Antibody recognition of the repressor NrdR

A tyrosine on one helix of NrdR presents its aromatic ring among a methionine, a serine and several acidic residues. This is the site approached by the antibody Fv described here, and the target is the transcriptional repressor from Heyndrickxia coagulans, possibly just one domain of it. All structures and binding effects that follow come from computation, and none has been measured.

Target sequence: MEETPLIVVKKDGNREEFNREKILRGLIKACEKRPVSLDQLEKISMEIEKEIRRQGYTEVSSTLIGEMVMDRLSKVDEVAYVRFASVYRQFKDLNVFLDELKELLNKNA

Starting antibody: VH: EVKLEESGGGLVQPGGSMKLSCVASGILQLLKVYSWVRQSPEKGLEWVAEIGPKLLNYATHYAASVKGRFTISRDDSKSSVYLQMNNLRPEDTGIYYCTTHLWIIKIRNYWGQGTSLTVSS VL: DIVLTQSPASLAVSLGQRATISCRASESIDTDEEIGFNWFQQRPGQPPKLLIYAASWRSSGVPARFSGSGSGTDFSLNIHPMEEDDTAMYFCQQQRENSITFGGGTKLEIK

Here is the predicted structure of the unmutated complex.
């Protein structure tokens, strides 16, 4: 069964296809060195996609996805939440935030 | 699971004082913003005050109608939030709800059951 | 502060029919601010319960017969089909940094 395309609308109005793997990569970076399993993060990414698709809409704002991520992280690891939220607040565009988070965490690898 | 339980309401005469309490459970205190919202038949739902988490130095904000008379505070060690209400007026009558949301995000709020305040002579 | 004007104040709808509740904002709510636009349901004797968040997204456990729509200054809540359990007060809300405002409420009941 093929999934219906889901479009992410960014703050600048640009559009891209929803990519759950991009969310998962951001979660992995936010939880680096935290006692959070990969299985938990995969579950979060799948739950977010499922919730969005349950609504029946074909579009979702990147800002809303970011808030869904933070809501889920708050139940799993407080430090990961603060990491995600602090960078997210400055940008309010999920794609920009994930790229910045990735660069910050790789800086001292 | 987040649970909020208010207490301390009752009957008070105009000009009097009352302190409301809210006990939170299932909540990580470091991330939470707490608010008081009141409800009356005449005015409906009305936001009253909020207090931020420790990382924001417990910053407070008040509705113009209560500023200078009401003080919101919190004690994280007791998982509690308080509303001290002074110089009460009949228009302060209503049901007072304790609410909370995570710092930064707007999509998730939790509400208590409410405690009733009546200001009448 | 943004003012939310809700209409009608009272609405009676026959079982199985459509109920529509409107909420008008005093100034346009841009795309980022719509995330803080909510609808609440309040049954008699109970606190308000989140029904719709981010203008159109159903909260967990909310049946599909509830739908939110709108943008800018005009928002609506639709209930179709109307059921007995839907008798309640309904409120719109806008949450901004350091500012929370509510609509005046709509009493919805079975005709």
């Amino acid at each position: 069964m093929e999934e219906t395309p889901l479009i992410v609308v960014k703050k600048d109005g640009n559009r891209e296809e929803f990519n759950r793997e991009k969310i998962l990569r951001g979660l992995i970076k936010a939880c680096e060195k935290r006692p959070v399993s990969l299985d938990q993060l995969e579950k979060i990414s799948m739950e977010i996609e499922k919730e969005i698709r349950r609504q029946g809409y074909t579009e979702v704002s990147s800002t809303l996805i970011g808030e869904m991520v933070m809501d889920r992280l708050s139940k799993v690891d407080e430090v990961a939440y603060v990491r995600f939220a602090s960078v997210y607040r400055q940008f309010k565009d999920l794609n920009v935030f994930l790229d910045e988070l990735k660069e910050l965490l790789n800086k001292n690898a | 699971e987040v649970k909020l339980e208010e207490s301390g309401g009752g009957l008070v005469q105009p000009g009097g004082s009352m302190k409301l309490s809210c006990v939170a459970s299932g909540i990580l205190q470091l991330l939470k913003v707490y608010s008081w919202v009141r409800q009356s038949p005449e005015k409906g739902l009305e936001w009253v005050a909020e207090i931020g988490p420790k990382l924001l130095n417990y910053a407070t904000h008040y509705a113009a109608s209560v500023k200078g008379r009401f003080t919101i505070s919190r004690d994280d060690s007791k998982s509690s939030v308080y509303l001290q209400m002074n110089n009460l007026r009949p228009e302060d009558t209503g049901i007072y709800y304790c609410t909370t949301h995570l710092w930064i995000i707007k999509i998730r709020n939790y509400w208590g059951q409410g405690t009733s305040l009546t200001v009448s002579s | 502060d943004i003012v939310l004007t809700q209409s009608p104040a009272s609405l009676a709808v026959s079982l199985g029919q459509r109920a529509t509740i409107s909420c008008r904002a005093s100034e346009s709510i841009d795309t980022d601010e719509e995330i803080g636009f909510n609808w609440f349901q309040q049954r008699p004797g109970q606190p308000p319960k989140l029904l719709i968040y981010a203008a159109s997204w159903r909260s967990s456990g909310v049946p599909a017969r509830f739908s939110g729509s709108g943008s800018g200054t005009d928002f609506s809540l639709n209930i179709h089909p109307m059921e007995e359990d839907d008798t309640a007060m309904y409120f719109c809300q806008q949450q901004r940094e350091n500012s929370i405002t509510f609509g005046g409420g709509t009493k919805l009941e079975i005709k």

Residues are numbered sequentially along each chain, not by an antibody scheme. In the starting model, heavy-chain CDR-H3 lies along the target's E67, M70, D71 and S74, and heavy-chain W103 makes a backbone hydrogen bond with the tyrosine, Y81. Light-chain W57 rests against the target's I52, Q55, Y57, V60, L64 and M68. Each candidate is compared with the baseline, the best design up to that point.

Light-chain E34I, in CDR-L1, is predicted to improve binding and enters the baseline. Neither glutamate nor isoleucine touches the target steadily, and nearby light-chain D32 stops packing against the target's K11. The contacts do not explain the gain, though removing a charge near an acidic surface may help.

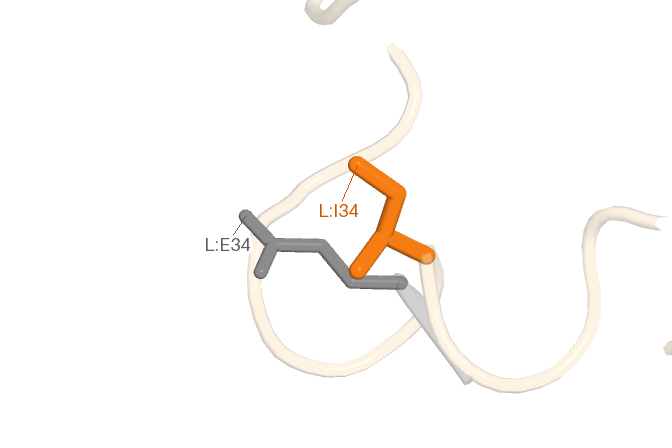
Light-chain E34I, with the old side chain in gray and the new one in orange; target residues are blue in the close-ups, but none is near enough to appear here. In every panel, a dashed line is a polar contact in that particular model; the text goes by what most predictions agree on, which may be fewer bonds.

With heavy-chain L28F, in CDR-H1, predicted binding is essentially unchanged, so leucine stays. The ring keeps the contact with the target's E78 and also reaches S74 and D77, while heavy-chain L102 loses the target's Y81. Extra nonpolar surface against polar residues seems to offer little.

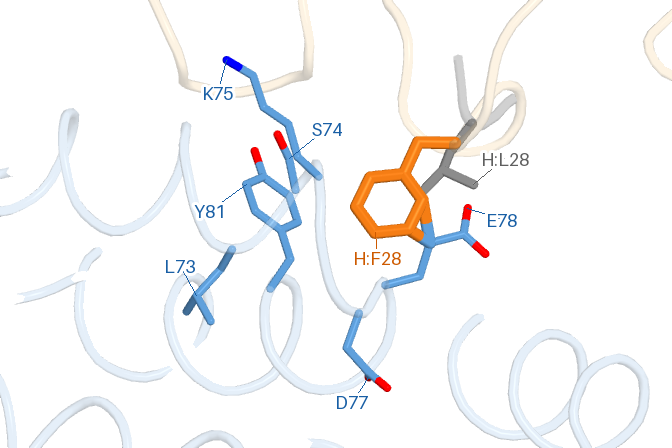
Heavy-chain L28F with target residues including S74, D77 and E78.

The candidate with heavy-chain I105Y, in CDR-H3, is predicted to bind worse and is dropped. Isoleucine fits against the target's M70, D71 and Y81, whereas the tyrosine variant cannot be placed with confidence. The space may be too tight for an aromatic ring.

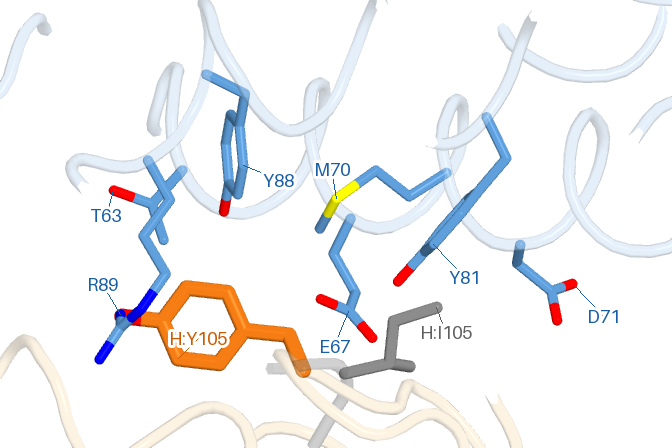
Heavy-chain I105Y with target residues including M70, D71 and Y81.

Heavy-chain L102K, in the same loop, is expected to enhance affinity greatly and is carried forward. Leucine leans on the target's Y81; lysine instead lies against S74 and hydrogen-bonds to both its side chain and its backbone. A long side chain with a donor at its tip appears to suit this polar spot. Heavy-chain L31, L56 and W103 also gain hydrophobic contacts with the target's L101, F97 and L94, respectively. Contacts with the target's E78, R89 and F91 are lost elsewhere, so the benefit may partly reflect a resettling of the interface.

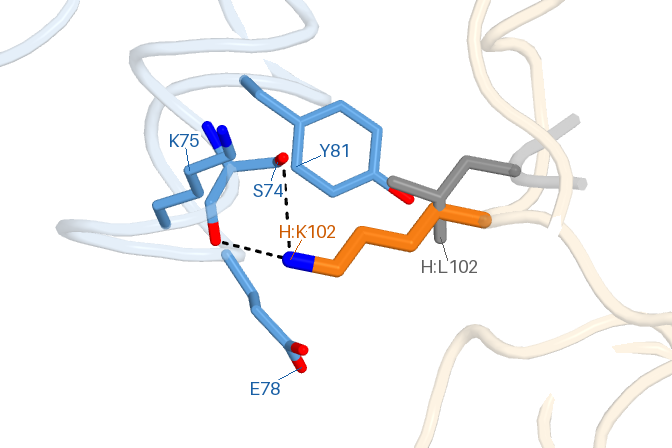
Heavy-chain L102K with the target's S74, K75, E78 and Y81.

Light-chain D32A leaves predicted binding about the same and is not adopted. The CDR-L1 aspartate forms a salt bridge with K11 in a target loop, and alanine makes no lasting contact. The ion pair seems to contribute little, as is common when water competes for both charges.

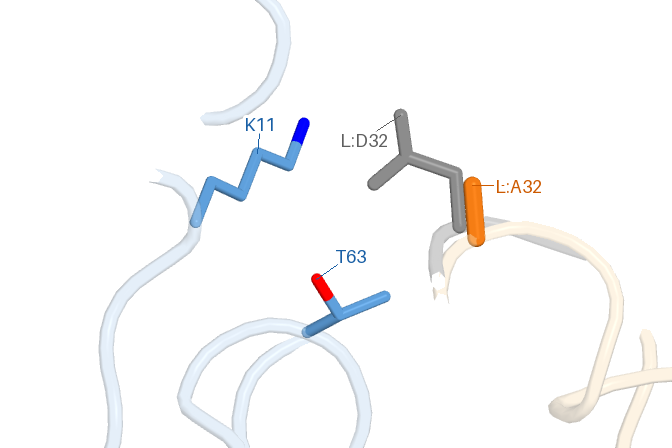
Light-chain D32A with the target's K11 and T63.

Heavy-chain K106H, in CDR-H3, is computed to be unfavorable, and lysine remains. Histidine keeps the backbone hydrogen bond to the target's E67 and adds packing and another hydrogen bond there. However, heavy-chain W103 and I104 lose the target's L94, and heavy-chain L56 loses F97. The local gains may cost more valuable hydrophobic contacts, and histidine also gives up a full positive charge beside a glutamate.

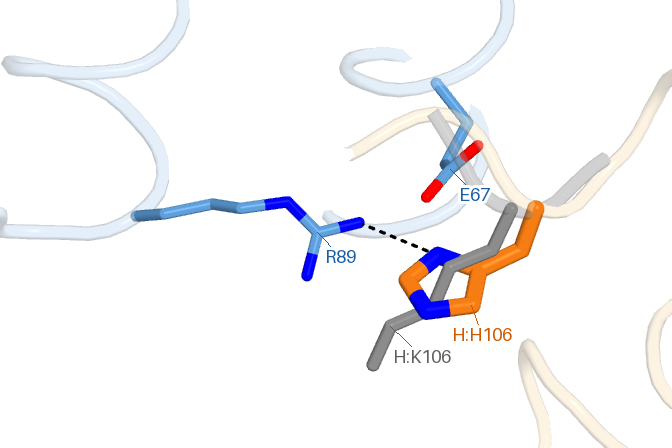
Heavy-chain K106H with the target's E67 and R89.

For heavy-chain L55V, in CDR-H2, predicted binding hardly changes, and the baseline stands. Leucine covers the target's F97, E100 and L104, while the shorter valine reaches only F97. The outer contacts appear dispensable.

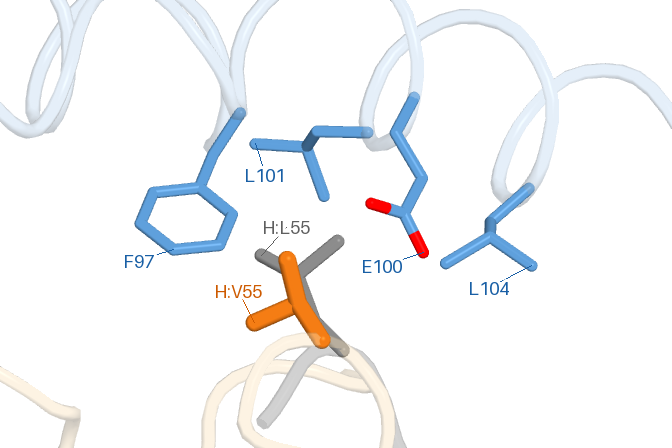
Heavy-chain L55V with the target's F97, E100, L101 and L104.

A candidate combining heavy-chain W103M with light-chain I35R, R58N and S60Y is predicted to bind much worse and is discarded. It has no reliable modelled position on the target. In the baseline, heavy-chain W103 packs against the target's L94 and F97, light-chain I35 against T63, L64 and E67, and light-chain R58 hydrogen-bonds with R54 and Q55. Losing the large ring or putting a charge beside L64 could each be costly, but the effects cannot be separated.

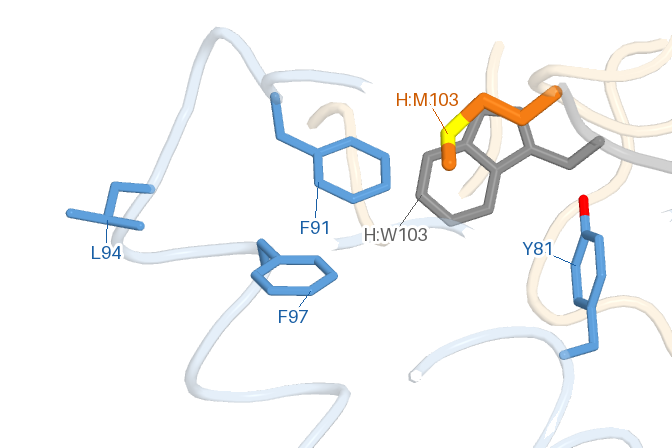
Heavy-chain W103M with the target's Y81, F91, L94 and F97.

Heavy-chain L55Y and L56I, together with light-chain I35S and W57R, are expected to reduce affinity sharply and are not kept. Again the complex is uncertain. The heavy-chain leucines had covered the target's F97, and both light-chain residues had covered L64. Arginine is a poor chemical match for the largely nonpolar patch under light-chain W57, although it is only one suspect.

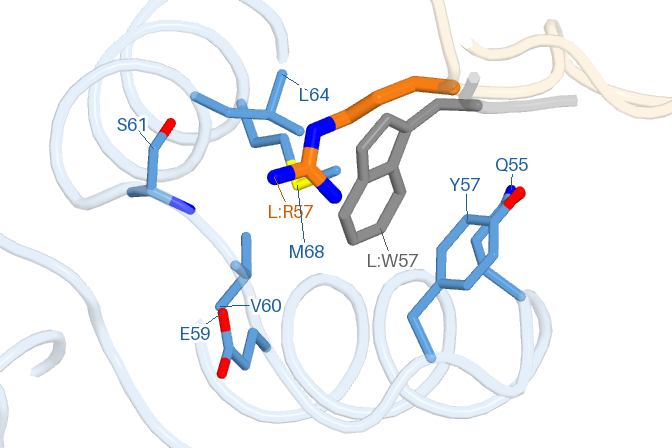
Light-chain W57R, laid onto the earlier design's pose, with target residues including Y57, V60, L64 and M68.

Predicted binding is greatly reduced by heavy-chain K106A and I107E with light-chain Y53K and R58S, and the set is rejected. No dependable arrangement emerges. Heavy-chain I107 normally lies against the target's E67, M68 and D71, where a glutamate would face like charges. Light-chain Y53, a framework residue, normally shields the target's L64. Either mismatch could contribute.

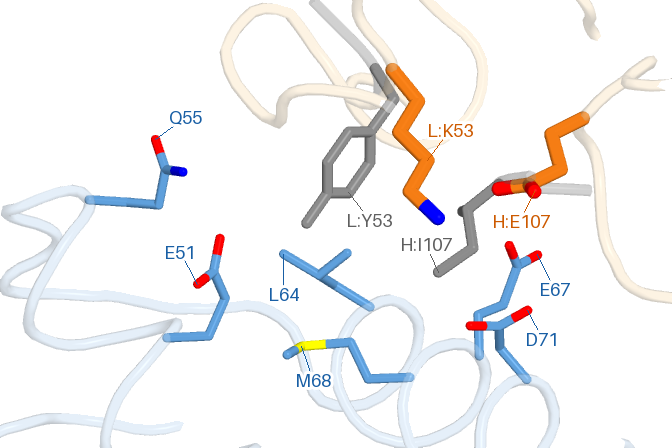
Heavy-chain I107E and light-chain Y53K with target residues including L64, E67, M68 and D71.

Heavy-chain W103F, I104L and I105P with light-chain I100L are computed to be highly unfavorable, leaving the baseline in place. The antibody shifts on the target. The phenylalanine meets the target's L101 and L105 instead of L94 and F97, and the backbone hydrogen bond with Y81 passes to heavy-chain L104. The proline keeps the target's M70 and D71 but loses Y81, while the light-chain position makes no steady contact in either form. Rebuilding this stretch of CDR-H3 plausibly spoils its fit.

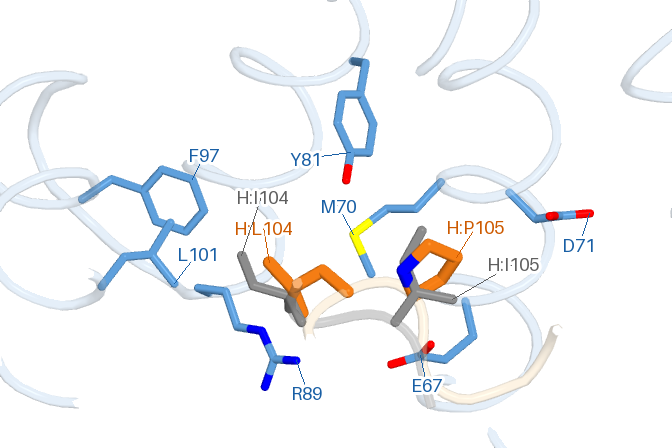
Heavy-chain I104L and I105P with target residues including M70, D71, Y81 and F97.

Heavy-chain I105P, K106P and R108W with light-chain S59K are predicted to impair binding severely and are set aside. The model cannot confidently dock this candidate. Prolines restrict the backbone and lack an amide hydrogen, which could disrupt the loop's hydrogen bond with the target's E67. Tryptophan also removes the salt bridge from heavy-chain R108 to the target's D71. Light-chain S59 had only grazed the target's R54.

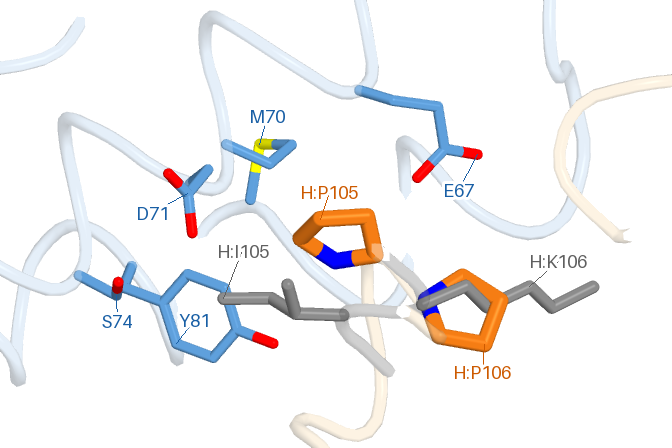
Heavy-chain I105P and K106P with target residues including E67, M70 and D71.

With heavy-chain L31P and K106L plus light-chain D32N and Y53R, the antibody is predicted to bind far worse, and none of these is retained. Its placement is unresolved. Heavy-chain L31 had spanned the target's E78, Y81 and L101, and light-chain Y53 had covered L64. Those losses seem likelier causes than the lost salt bridge to the target's K11, which light-chain D32A removes without evident cost.

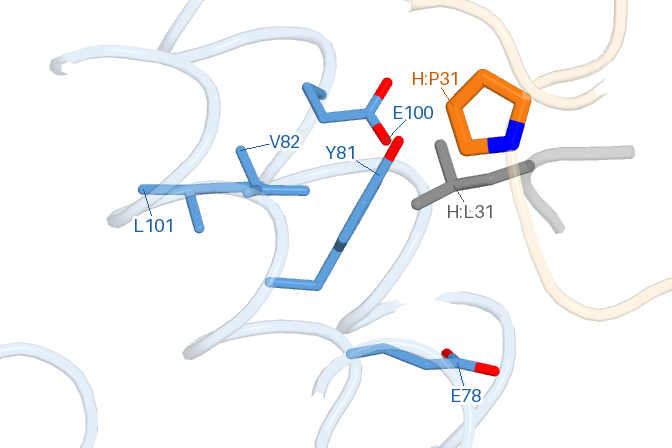
Heavy-chain L31P with target residues including E78, Y81 and L101.

Heavy-chain L28N and I104L with light-chain E33D and R58K are expected to enhance affinity, and all four join the baseline. The asparagine hydrogen-bonds to the target's E78, where leucine no longer had a steady contact. Heavy-chain L104 keeps the target's L94 but gives up M70, A85 and F91. Light-chain K58 retains a backbone hydrogen bond with the target's Q55 and sheds both the bonds to R54 and the close approach of like charges. Light-chain position 33 stays out of contact. The new hydrogen bond and reduced repulsion are plausible benefits, but neither is tested alone.

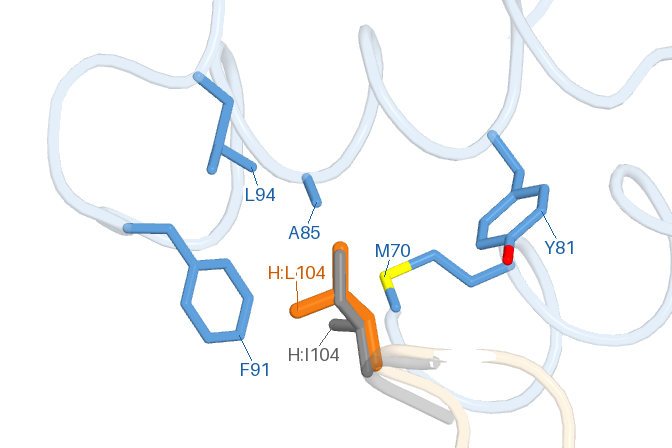
Heavy-chain I104L with the target's M70, Y81, A85, F91 and L94.

Light-chain S60N, in CDR-L2, is computed to be neutral, so serine stays. Both small polar residues merely brush the target's R54, which presumably leaves little to gain or lose.

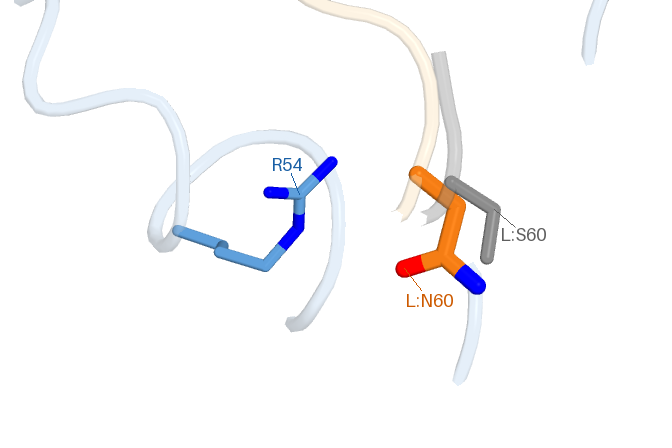
Light-chain S60N with the target's R54.

Predicted binding is about unchanged by heavy-chain L55I, which is not taken up. Isoleucine keeps the target's F97, E100 and L101 and lets go of L104. As with valine, an aliphatic side chain that reaches F97 seems sufficient.

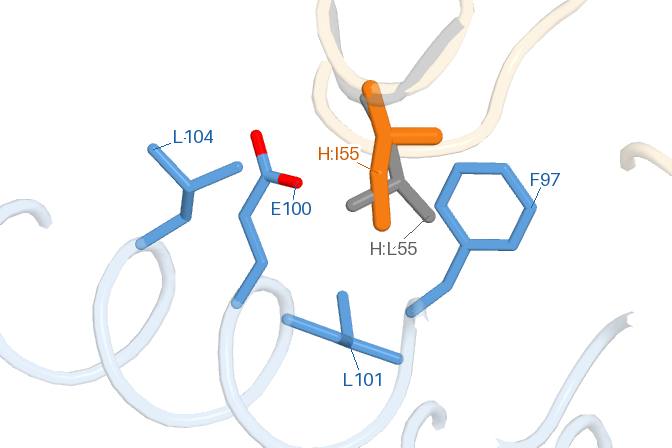
Heavy-chain L55I with the target's F97, E100, L101 and L104.

Heavy-chain N28G, L55Y and I105V with light-chain D32Y are predicted to impair binding greatly and are rejected. Glycine loses the hydrogen bond to the target's E78, the heavy-chain tyrosine only skims V96, and valine no longer reaches Y81. The light-chain tyrosine packs against the target's K11 in place of the salt bridge. Other heavy-chain contacts with the target's F97, L101 and L104 disappear too. Although heavy-chain K102 gains a salt bridge to the target's E78, this apparently cannot offset the combined losses.

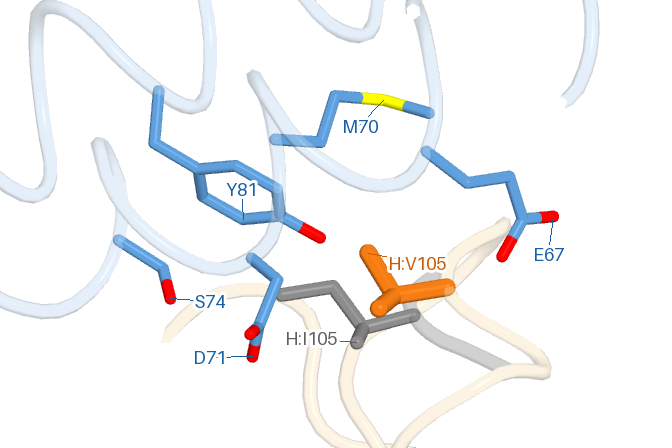
Heavy-chain I105V with target residues including M70, D71 and Y81.

The best design overall carries heavy-chain L28N, L102K and I104L and light-chain E33D, E34I and R58K. It is predicted to bind far better than the starting antibody, with a confidently modelled interface.

Final antibody: VH: EVKLEESGGGLVQPGGSMKLSCVASGINQLLKVYSWVRQSPEKGLEWVAEIGPKLLNYATHYAASVKGRFTISRDDSKSSVYLQMNNLRPEDTGIYYCTTHKWLIKIRNYWGQGTSLTVSS VL: DIVLTQSPASLAVSLGQRATISCRASESIDTDDIIGFNWFQQRPGQPPKLLIYAASWKSSGVPARFSGSGSGTDFSLNIHPMEEDDTAMYFCQQQRENSITFGGGTKLEIK

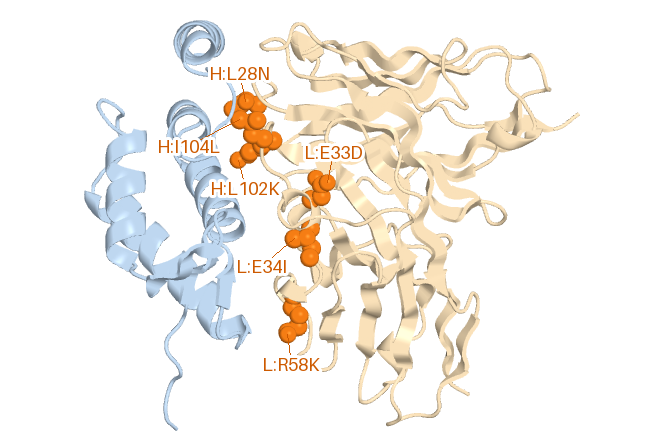
The whole final complex, with the target in pale blue, the antibody in pale orange and side chains that differ from the start as orange spheres.

The predictions favor a binder that covers two hydrophobic regions of NrdR and meets the polar helix surface between them with hydrogen-bond donors. Heavy-chain W103, supported by aliphatic residues at heavy-chain positions 30, 31, 55, 56 and 104, covers the region around the target's Y81, L94, F97, L101 and L104. Light-chain I35, Y53 and W57 cover the region around the target's L64. Between them, the models favor isoleucines at heavy-chain 105 and 107 against the target's M70 and M68, with heavy-chain K106 and R108 beside the acidic E67 and D71. The clearest single preference is lysine at heavy-chain 102, bonding to the target's S74. Asparagine at heavy-chain 28 and lysine at light-chain 58 are supported only as part of a group, as is leucine at heavy-chain 104.

The predictions favor isoleucine over glutamate at light-chain 34, and tolerate alanine at light-chain 32 and valine or isoleucine at heavy-chain 55. They disfavor tyrosine at heavy-chain 105 and histidine at heavy-chain 106. Less certainly, because the evidence comes from combined substitutions, they argue against prolines in the contacting heavy-chain loops, replacement of either interface tryptophan, tyrosine at heavy-chain 55, and new charges on the hydrophobic regions.